# Designing a minibinder against an HTH araC/xylS-type domain-containing protein

The target is an HTH araC/xylS-type domain-containing protein.

Target sequence: MWSVVANINLSFEEMWDRIIACDRKYDGLFFTAVKTTKIYCRPSCRSRKPKKINVEFYHNIETVEGAGFRPCKRCKPEIGQSPQVEIVRDTITFLVNHYKQCLTLKDIANQVGLSPFYLERLFKQETSETPRAYLEKIRIDKAAHLLKCTTMTNLEICYEVGFQSPSNFYKVFRDLKNCSPSEYRKELQNELG

Starting binder sequence: DLEELFRRYDRAESRLIELNSRLRKSPGSKDAARYRRLIAEYERIASRMEREIRRLRRELAAQ

Co-folded model of the target and the binder:
Amino acid sequence: MWSVVANINLSFEEMWDRIIACDRKYDGLFFTAVKTTKIYCRPSCRSRKPKKINVEFYHNIETVEGAGFRPCKRCKPEIGQSPQVEIVRDTITFLVNHYKQCLTLKDIANQVGLSPFYLERLFKQETSETPRAYLEKIRIDKAAHLLKCTTMTNLEICYEVGFQSPSNFYKVFRDLKNCSPSEYRKELQNELG
Amino acid sequence: DLEELFRRYDRAESRLIELNSRLRKSPGSKDAARYRRLIAEYERIASRMEREIRRLRRELAAQ
């Protein structure tokens, strides 16, 4: 039996950035509660974004509904998920919570109680990607956050988020963000400036 | 034929996920013993299908 799934380890700022991006990778892993409307949404919801001060985040439907929020009619965050989708969400939560570690497909599959063979098939069926591709994207999301919120060097960030090689880090970052880490940081400073 | 083996494998694994979910939610139910027997059966089926798939993939790769 795999472990009971822990809450996803994301800060408020990280969750905020995910909802601004309408990021489907995190759907079902946390919920956006809008205090002014008393509605809760999934991260990928395309509805108009609320003011940041009016947002709270919850990790499960029981707590957000217990706090008096109702589900969004556009994104329908409350719709039940198959056990297969739940396993995929548990896999993604594991990746987010352990992204720094050197993880093999076997390590990931053991965590959720599936053979590596089936996990890869199920994950691809549900997300159109492999668990490793998701891990790469998660590491880049973490790197982008560190570029925004710290003065760490690009090299320090590379190793901090679990890359083994700077050249690979720079390549993957450019592939996913369409700019270098340095360009990314510079663009953020201009927007704030 | 390989596609059919994959479909049978995926179906067996999907059944295992469903049965294990039911056991986890209601471990003391009247149906628990039946679910455990079905799980054992589907585990055998899934294992056999995976072995057959791996064998055929190796044979095709050797051509």

All structures and binding effects described here are computed predictions, and none has been measured.

## Lysine in place of Arg24

Problem: Arg24, on the binder's first helix, only grazes the target's Trp2 and Glu86. Does lysine here bring stronger binding than the starting design's?

Solution: No, predicted binding weakens greatly, and the starting design stays. The variant cannot be placed reliably on the target, and arginine's faint contacts do not explain so large a loss.

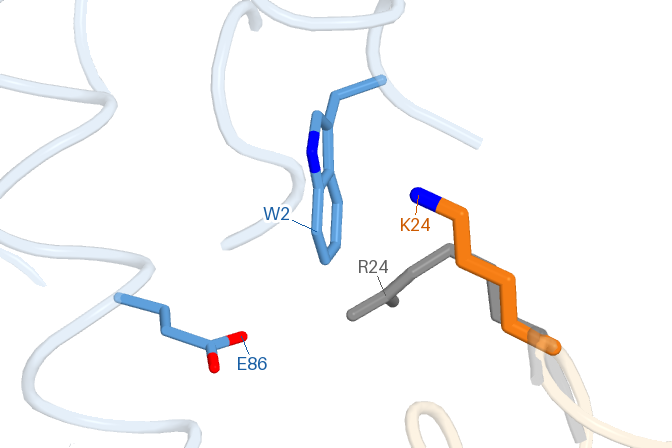
Lysine (orange) in place of Arg24 (gray), laid onto the starting pose, with the target's Trp2 and Glu86 in blue. In every panel, a dashed line is a polar contact in that particular model; the text goes by what most predictions agree on, which may be fewer bonds.

## Tyrosine in place of Glu13

Problem: The binder's Glu13, on the first helix, rests against the target's Tyr118. With tyrosine there, would the binder hold on more firmly?

Solution: Yes, more firmly in the prediction, and the change is kept. Tyr13 lies against the target's Leu114 and Tyr118 and hydrogen-bonds to the backbone of its Ser115. The binder's Glu50 replaces Tyr9 as a hydrogen-bond partner of that serine. An aromatic ring probably suits this largely nonpolar patch better than a carboxylate.

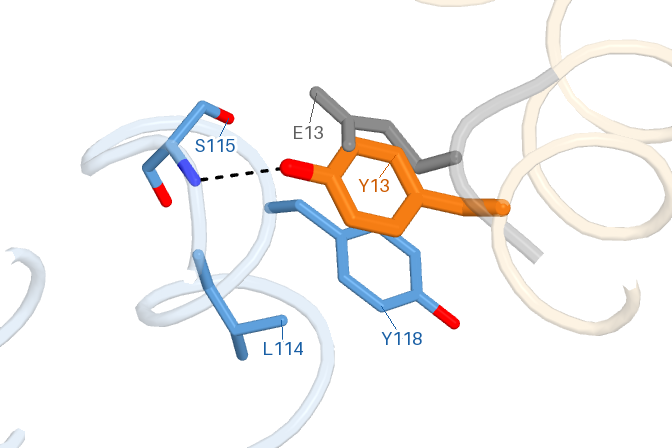
Tyrosine in place of Glu13, with the target's Leu114, Ser115 and Tyr118.

## Tryptophan in place of Tyr13, alanine in place of Ser14

Problem: The binder's Tyr13 meets the target's Leu114, Ser115 and Tyr118, while neighboring Ser14 hydrogen-bonds to the target's Gln84. With tryptophan and alanine, respectively, is binding tighter or looser than in the best design so far?

Solution: Tighter, as modelled, and both changes carry forward. Trp13 still covers Leu114 and Tyr118, Ala14 hardly reaches Gln84, and both positions lose their hydrogen bonds. Added nonpolar surface or alanine's preference for helices may compensate, but neither change can be credited alone.

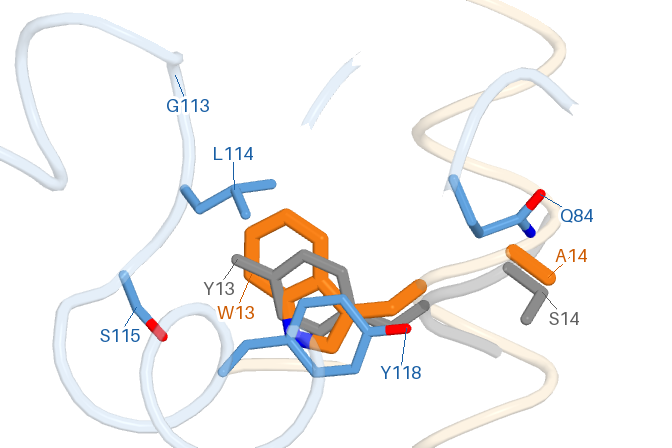
Tryptophan and alanine in place of Tyr13 and Ser14, with the target's Gln84, Leu114 and Tyr118.

## Methionine in place of Tyr9

Problem: Tyr9, on the binder's first helix, sits against the target's Phe117, Tyr118 and Arg121. Is there reason to worry that methionine here harms binding?

Solution: Yes, binding is predicted to worsen, so Tyr9 stays. Met9 reaches both aromatic residues but loses Arg121. A flexible chain probably fills this space less well than a broad ring.

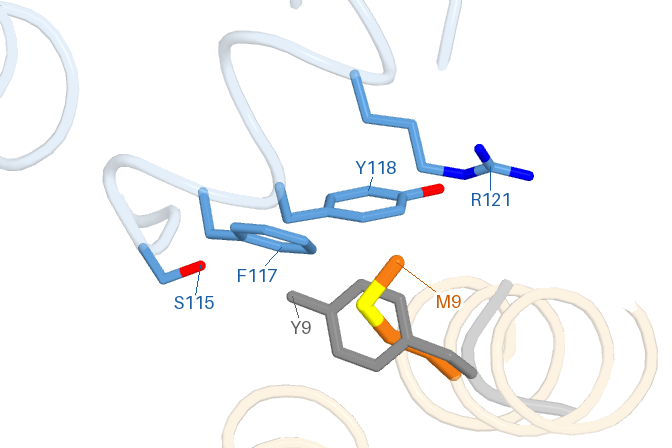
Methionine in place of Tyr9, with the target's Phe117, Tyr118 and Arg121.

## Methionine in place of Glu50

Problem: Glu50, on the binder's second helix, hydrogen-bonds to the target's Ser115 and leans on its Phe117. Does methionine here strengthen binding?

Solution: No, computed binding weakens sharply, and Glu50 remains. No dependable bound arrangement emerges. Methionine cannot reproduce the carboxylate's hydrogen bond, which may help position the second helix.

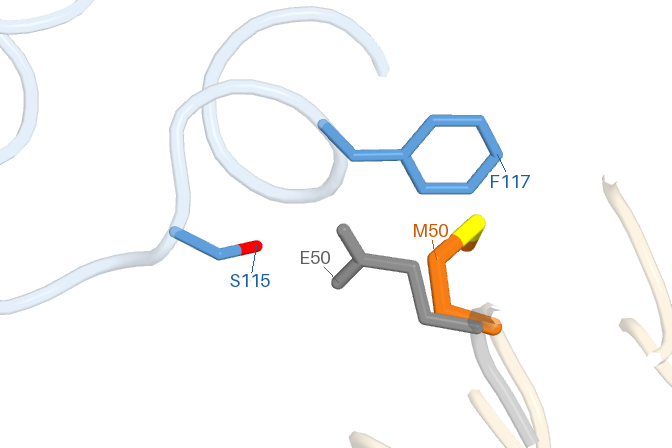
Methionine in place of Glu50, laid onto the earlier pose, with the target's Ser115 and Phe117.

## Glutamate in place of Phe6, methionine in place of Asn20

Problem: On the binder's first helix, Phe6 contacts the target's Phe117 and Arg121, and Asn20 contacts the target's Trp2. With glutamate and methionine, respectively, would the binder hold on more firmly?

Solution: No, the predicted hold is about as firm as before, and the pair is not kept. Glu6 loses Phe117 and only brushes Arg121, while Met20 stays against Trp2. The binder's Arg24 gains a salt bridge to the target's Asp90, but the binder's Arg57 comes near the similarly charged Arg121. Gains and losses may cancel.

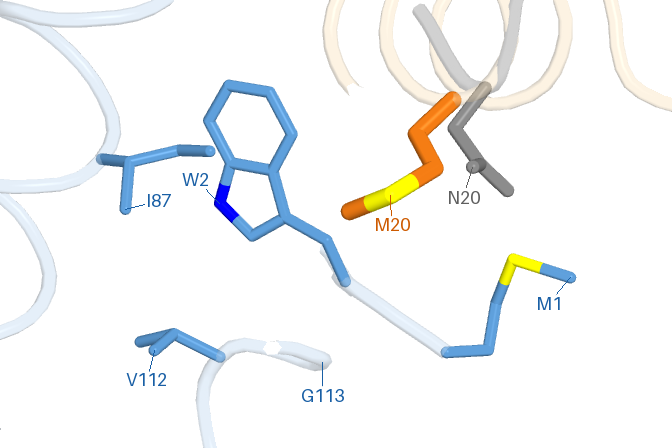
Methionine in place of Asn20, with the target's Trp2, Ile87 and Val112.

## Methionine in place of Glu52

Problem: Glu52, on the binder's second helix, has no lasting contact with the target. Does the methionine variant bind more tightly or more loosely?

Solution: Neither; it is expected to bind about as well, and Glu52 stays. Met52 also makes no stable contact, which probably explains the indifference. The binder's Tyr9 regains a hydrogen bond to the target's Ser115, without evident benefit.

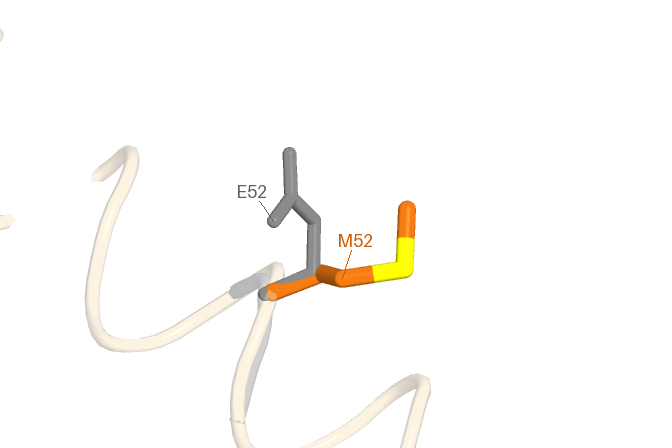
Methionine in place of Glu52, with no target residue close enough to draw.

## Threonine in place of Asp10, tyrosine in place of Asn20

Problem: On the binder's first helix, Asp10 forms a salt bridge with the target's Arg121, and Asn20 touches the target's Trp2. Should one worry about threonine and tyrosine at these respective positions?

Solution: Yes, binding is predicted to be far worse, and both changes are dropped. Thr10 offers Arg121 only a hydrogen bond, and Tyr20 lies against the target's Met1 and Trp2. The lost charge pairing, the bulky ring or both could be responsible.

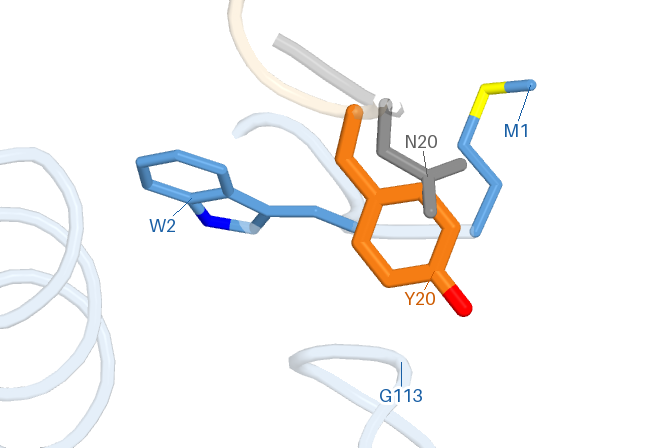
Tyrosine in place of Asn20, with the target's Met1, Trp2 and Gly113.

## Methionine in place of Asn20

Problem: The binder's Asn20 sets a polar amide side chain against the target's Trp2. Does methionine alone bring stronger binding than that of the best design so far?

Solution: Yes, stronger binding is predicted, and Met20 is kept. It also rests on Trp2, while the binder's Ser21 gains contact with the target's Pro83 and the binder's Arg24 pairs with the target's Asp90. A pliable nonpolar chain likely suits the indole ring. The result also implies that Glu6 offset this benefit when the two came together.

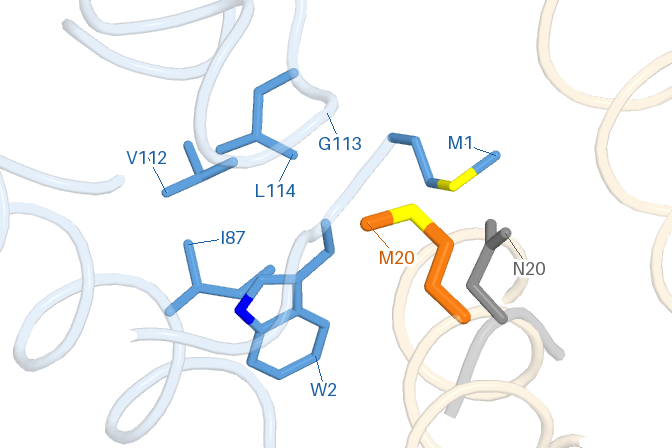
Methionine in place of Asn20, with the target's Trp2, Ile87, Val112 and Leu114.

## Lysine in place of Arg24, with Met20 present

Problem: The binder's Arg24 now lies along the target's Trp2 and forms a salt bridge with its Asp90. Would lysine give a firmer hold in this setting?

Solution: No, the modelled hold is about the same, and Arg24 stays. Lys24 preserves both interactions and also touches the target's Val4. Either positive side chain seems to serve here, although the same change is very costly in the starting design: its effect depends on the surrounding sequence.

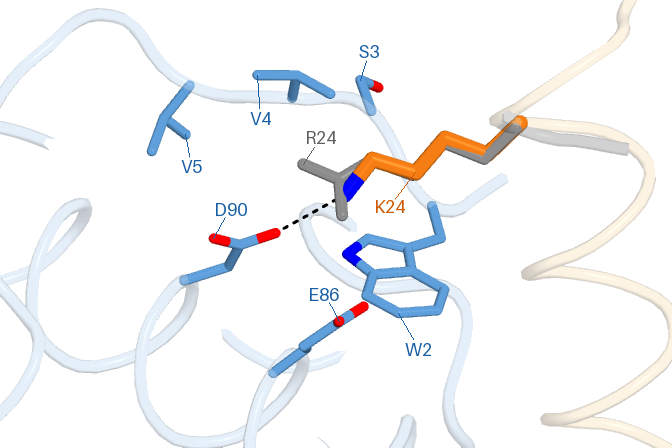
Lysine in place of Arg24, with the target's Trp2, Val4 and Asp90.

## Glutamine in place of Phe6

Problem: The binder's Phe6 nestles against the target's Phe117 and Arg121. Does the glutamine variant bind more tightly or more loosely?

Solution: Far more loosely, by prediction, so Phe6 stays. The binder finds no convincing placement. Losing the ring probably matters, though contacts do not explain why the earlier design with glutamate here fares better.

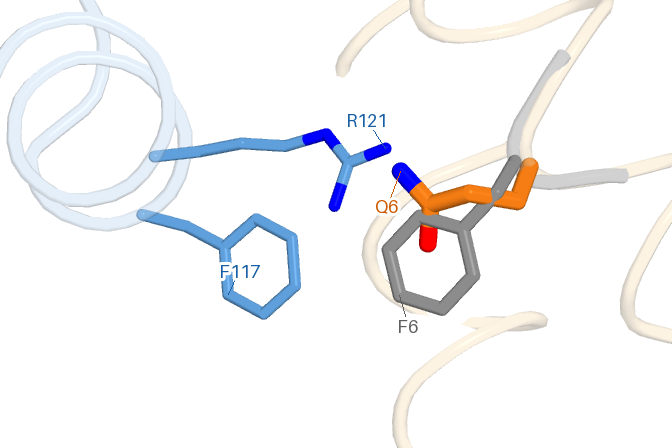
Glutamine in place of Phe6, laid onto the earlier pose, with the target's Phe117 and Arg121.

## Glutamate in place of Phe6, tyrosine in place of Trp13

Problem: The binder's Phe6 touches the target's Phe117 and Arg121, and the binder's Trp13 covers the target's Leu114, Ser115 and Tyr118. Are glutamate and tyrosine, respectively, cause for concern?

Solution: Yes, binding is expected to worsen, and neither is kept. Tyr13 hydrogen-bonds to Ser115, but Glu6 loses Phe117, and the binder's Arg57 again approaches Arg121. The hydrogen bonds apparently cannot make up for reduced aromatic packing and possible repulsion.

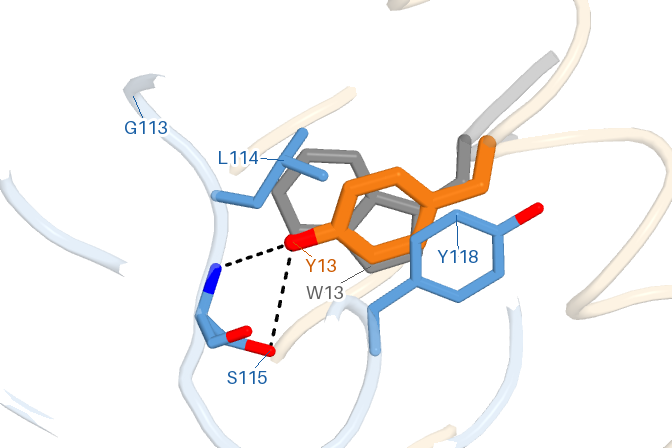
Tyrosine in place of Trp13, with the target's Leu114, Ser115 and Tyr118.

## Lysine in place of Ile17

Problem: Ile17, on the binder's first helix, sits among the target's Pro83, Gln84, Ile87, Leu114 and Tyr118. Does lysine here strengthen binding?

Solution: No, predicted binding falls steeply, and Ile17 remains. No trustworthy complex emerges, probably because burying a charge in this mostly nonpolar pocket is costly.

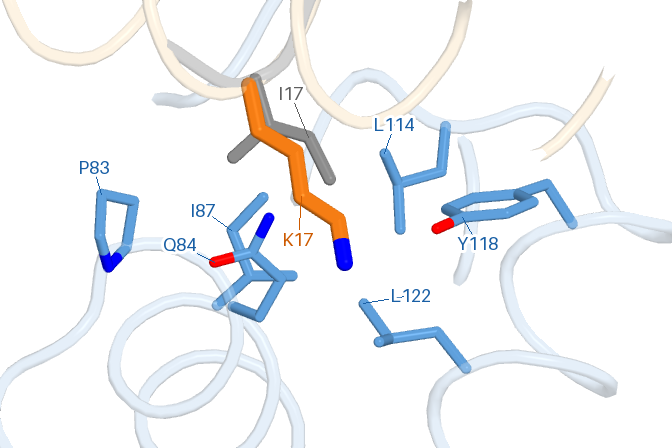
Lysine in place of Ile17, laid onto the earlier pose, with the target's Pro83, Ile87, Leu114 and Tyr118.

## Tryptophan in place of Phe6

Problem: The binder's Phe6 presents its ring to the target's Phe117 and Arg121. With tryptophan there, would the binder hold on more firmly?

Solution: No, the computed hold is much as before, and Phe6 stays. Trp6 meets the same partners, suggesting that an aromatic face is useful but extra size adds little.

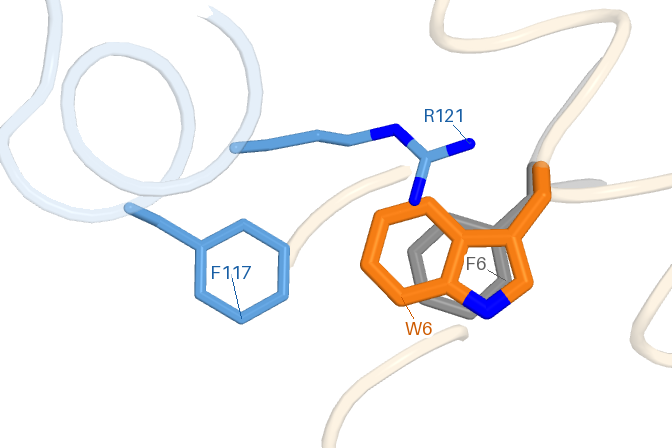
Tryptophan in place of Phe6, with the target's Phe117 and Arg121.

## Lysine in place of Met20

Problem: The binder's Met20 rests on the target's Trp2. Is binding tighter or looser with lysine there?

Solution: Looser, in the prediction, so Met20 stays. Lys20 still touches Trp2 and adds a hydrogen bond to the backbone of the target's Gly113. That bond may not repay the cost of drawing a charged group partly out of water.

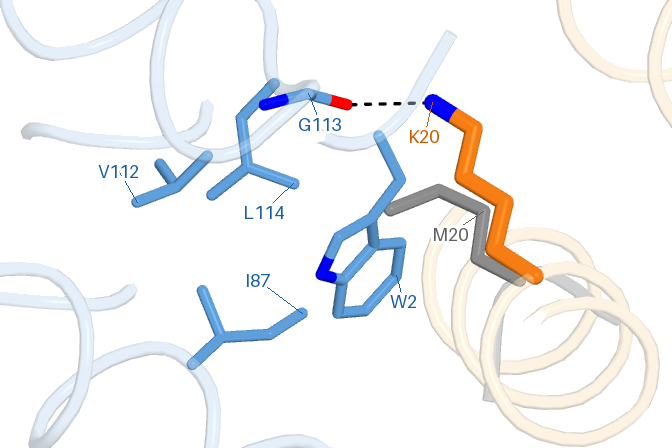
Lysine in place of Met20, with the target's Trp2 and Gly113.

## Phenylalanine in place of Arg24

Problem: The binder's Arg24 contacts the target's Trp2 and pairs with its Asp90. Should one worry that phenylalanine here harms binding?

Solution: Yes, modelled binding worsens, and Arg24 is retained. Phe24 merely skims the target's Trp2 and Ser3. It likely suffers from giving up the salt bridge without gaining close ring packing.

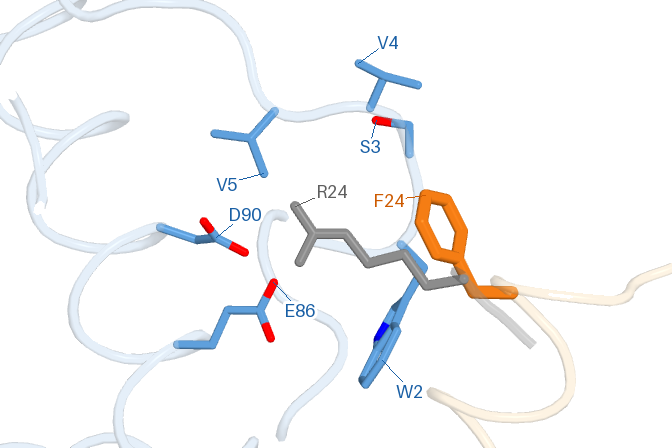
Phenylalanine in place of Arg24, with the target's Trp2, Ser3 and Asp90.

## Tyrosine in place of Arg54

Problem: Arg54, on the binder's second helix, leans on the target's Phe117. Does tyrosine here bring stronger binding?

Solution: No; predicted binding roughly matches the best design so far, and Arg54 stays. Tyr54 also contacts Phe117, which seems to accept either side chain. A new salt bridge from the binder's Arg24 to the target's Glu86 brings no clear gain.

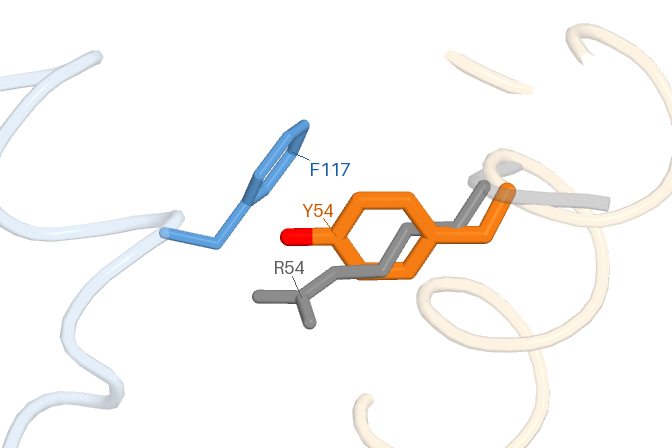
Tyrosine in place of Arg54, with the target's Phe117.

## The best design and what the target wants

The best design overall has tryptophan in place of Glu13, alanine in place of Ser14 and methionine in place of Asn20. It is predicted to bind far better than the start, with a confidently modelled interface.

Final binder sequence: DLEELFRRYDRAWARLIELMSRLRKSPGSKDAARYRRLIAEYERIASRMEREIRRLRRELAAQ

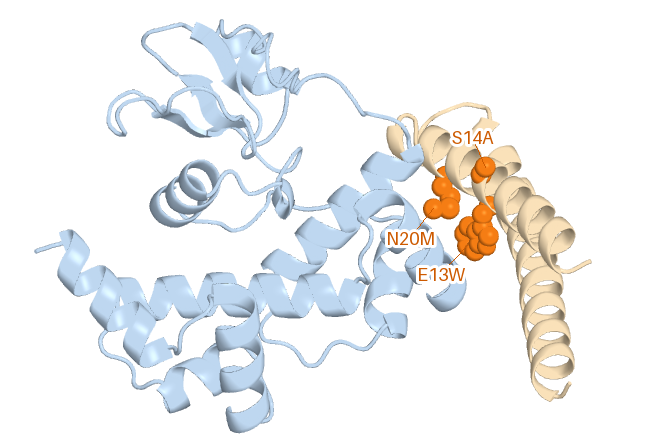
The final complex, with the target pale blue, the binder pale orange and the side chains that differ from the start as orange spheres.

The predictions favor a largely nonpolar face on the binder's first helix. Aromatic rings at positions 6, 9 and 13 cover the target's patch of Leu114, Phe117, Tyr118 and Arg121. The binder's Ile17 fills the adjoining pocket, and its flexible Met20 meets the target's Trp2. From the binder's second helix, Ile53 and Arg54 add packing against that same Phe117.

Around this core, the predictions favor matched polar partners: the binder's Glu50 for the target's Ser115, arginine or lysine at binder position 24 for the target's Asp90 once that bridge is established, and possibly the binder's Asp10 for the target's Arg121. They disfavor lysine at binder positions 17 and 20, removing the rings at 6 and 9, and nonpolar replacements at 24 and 50. An added hydrogen bond does not by itself ensure better predicted binding.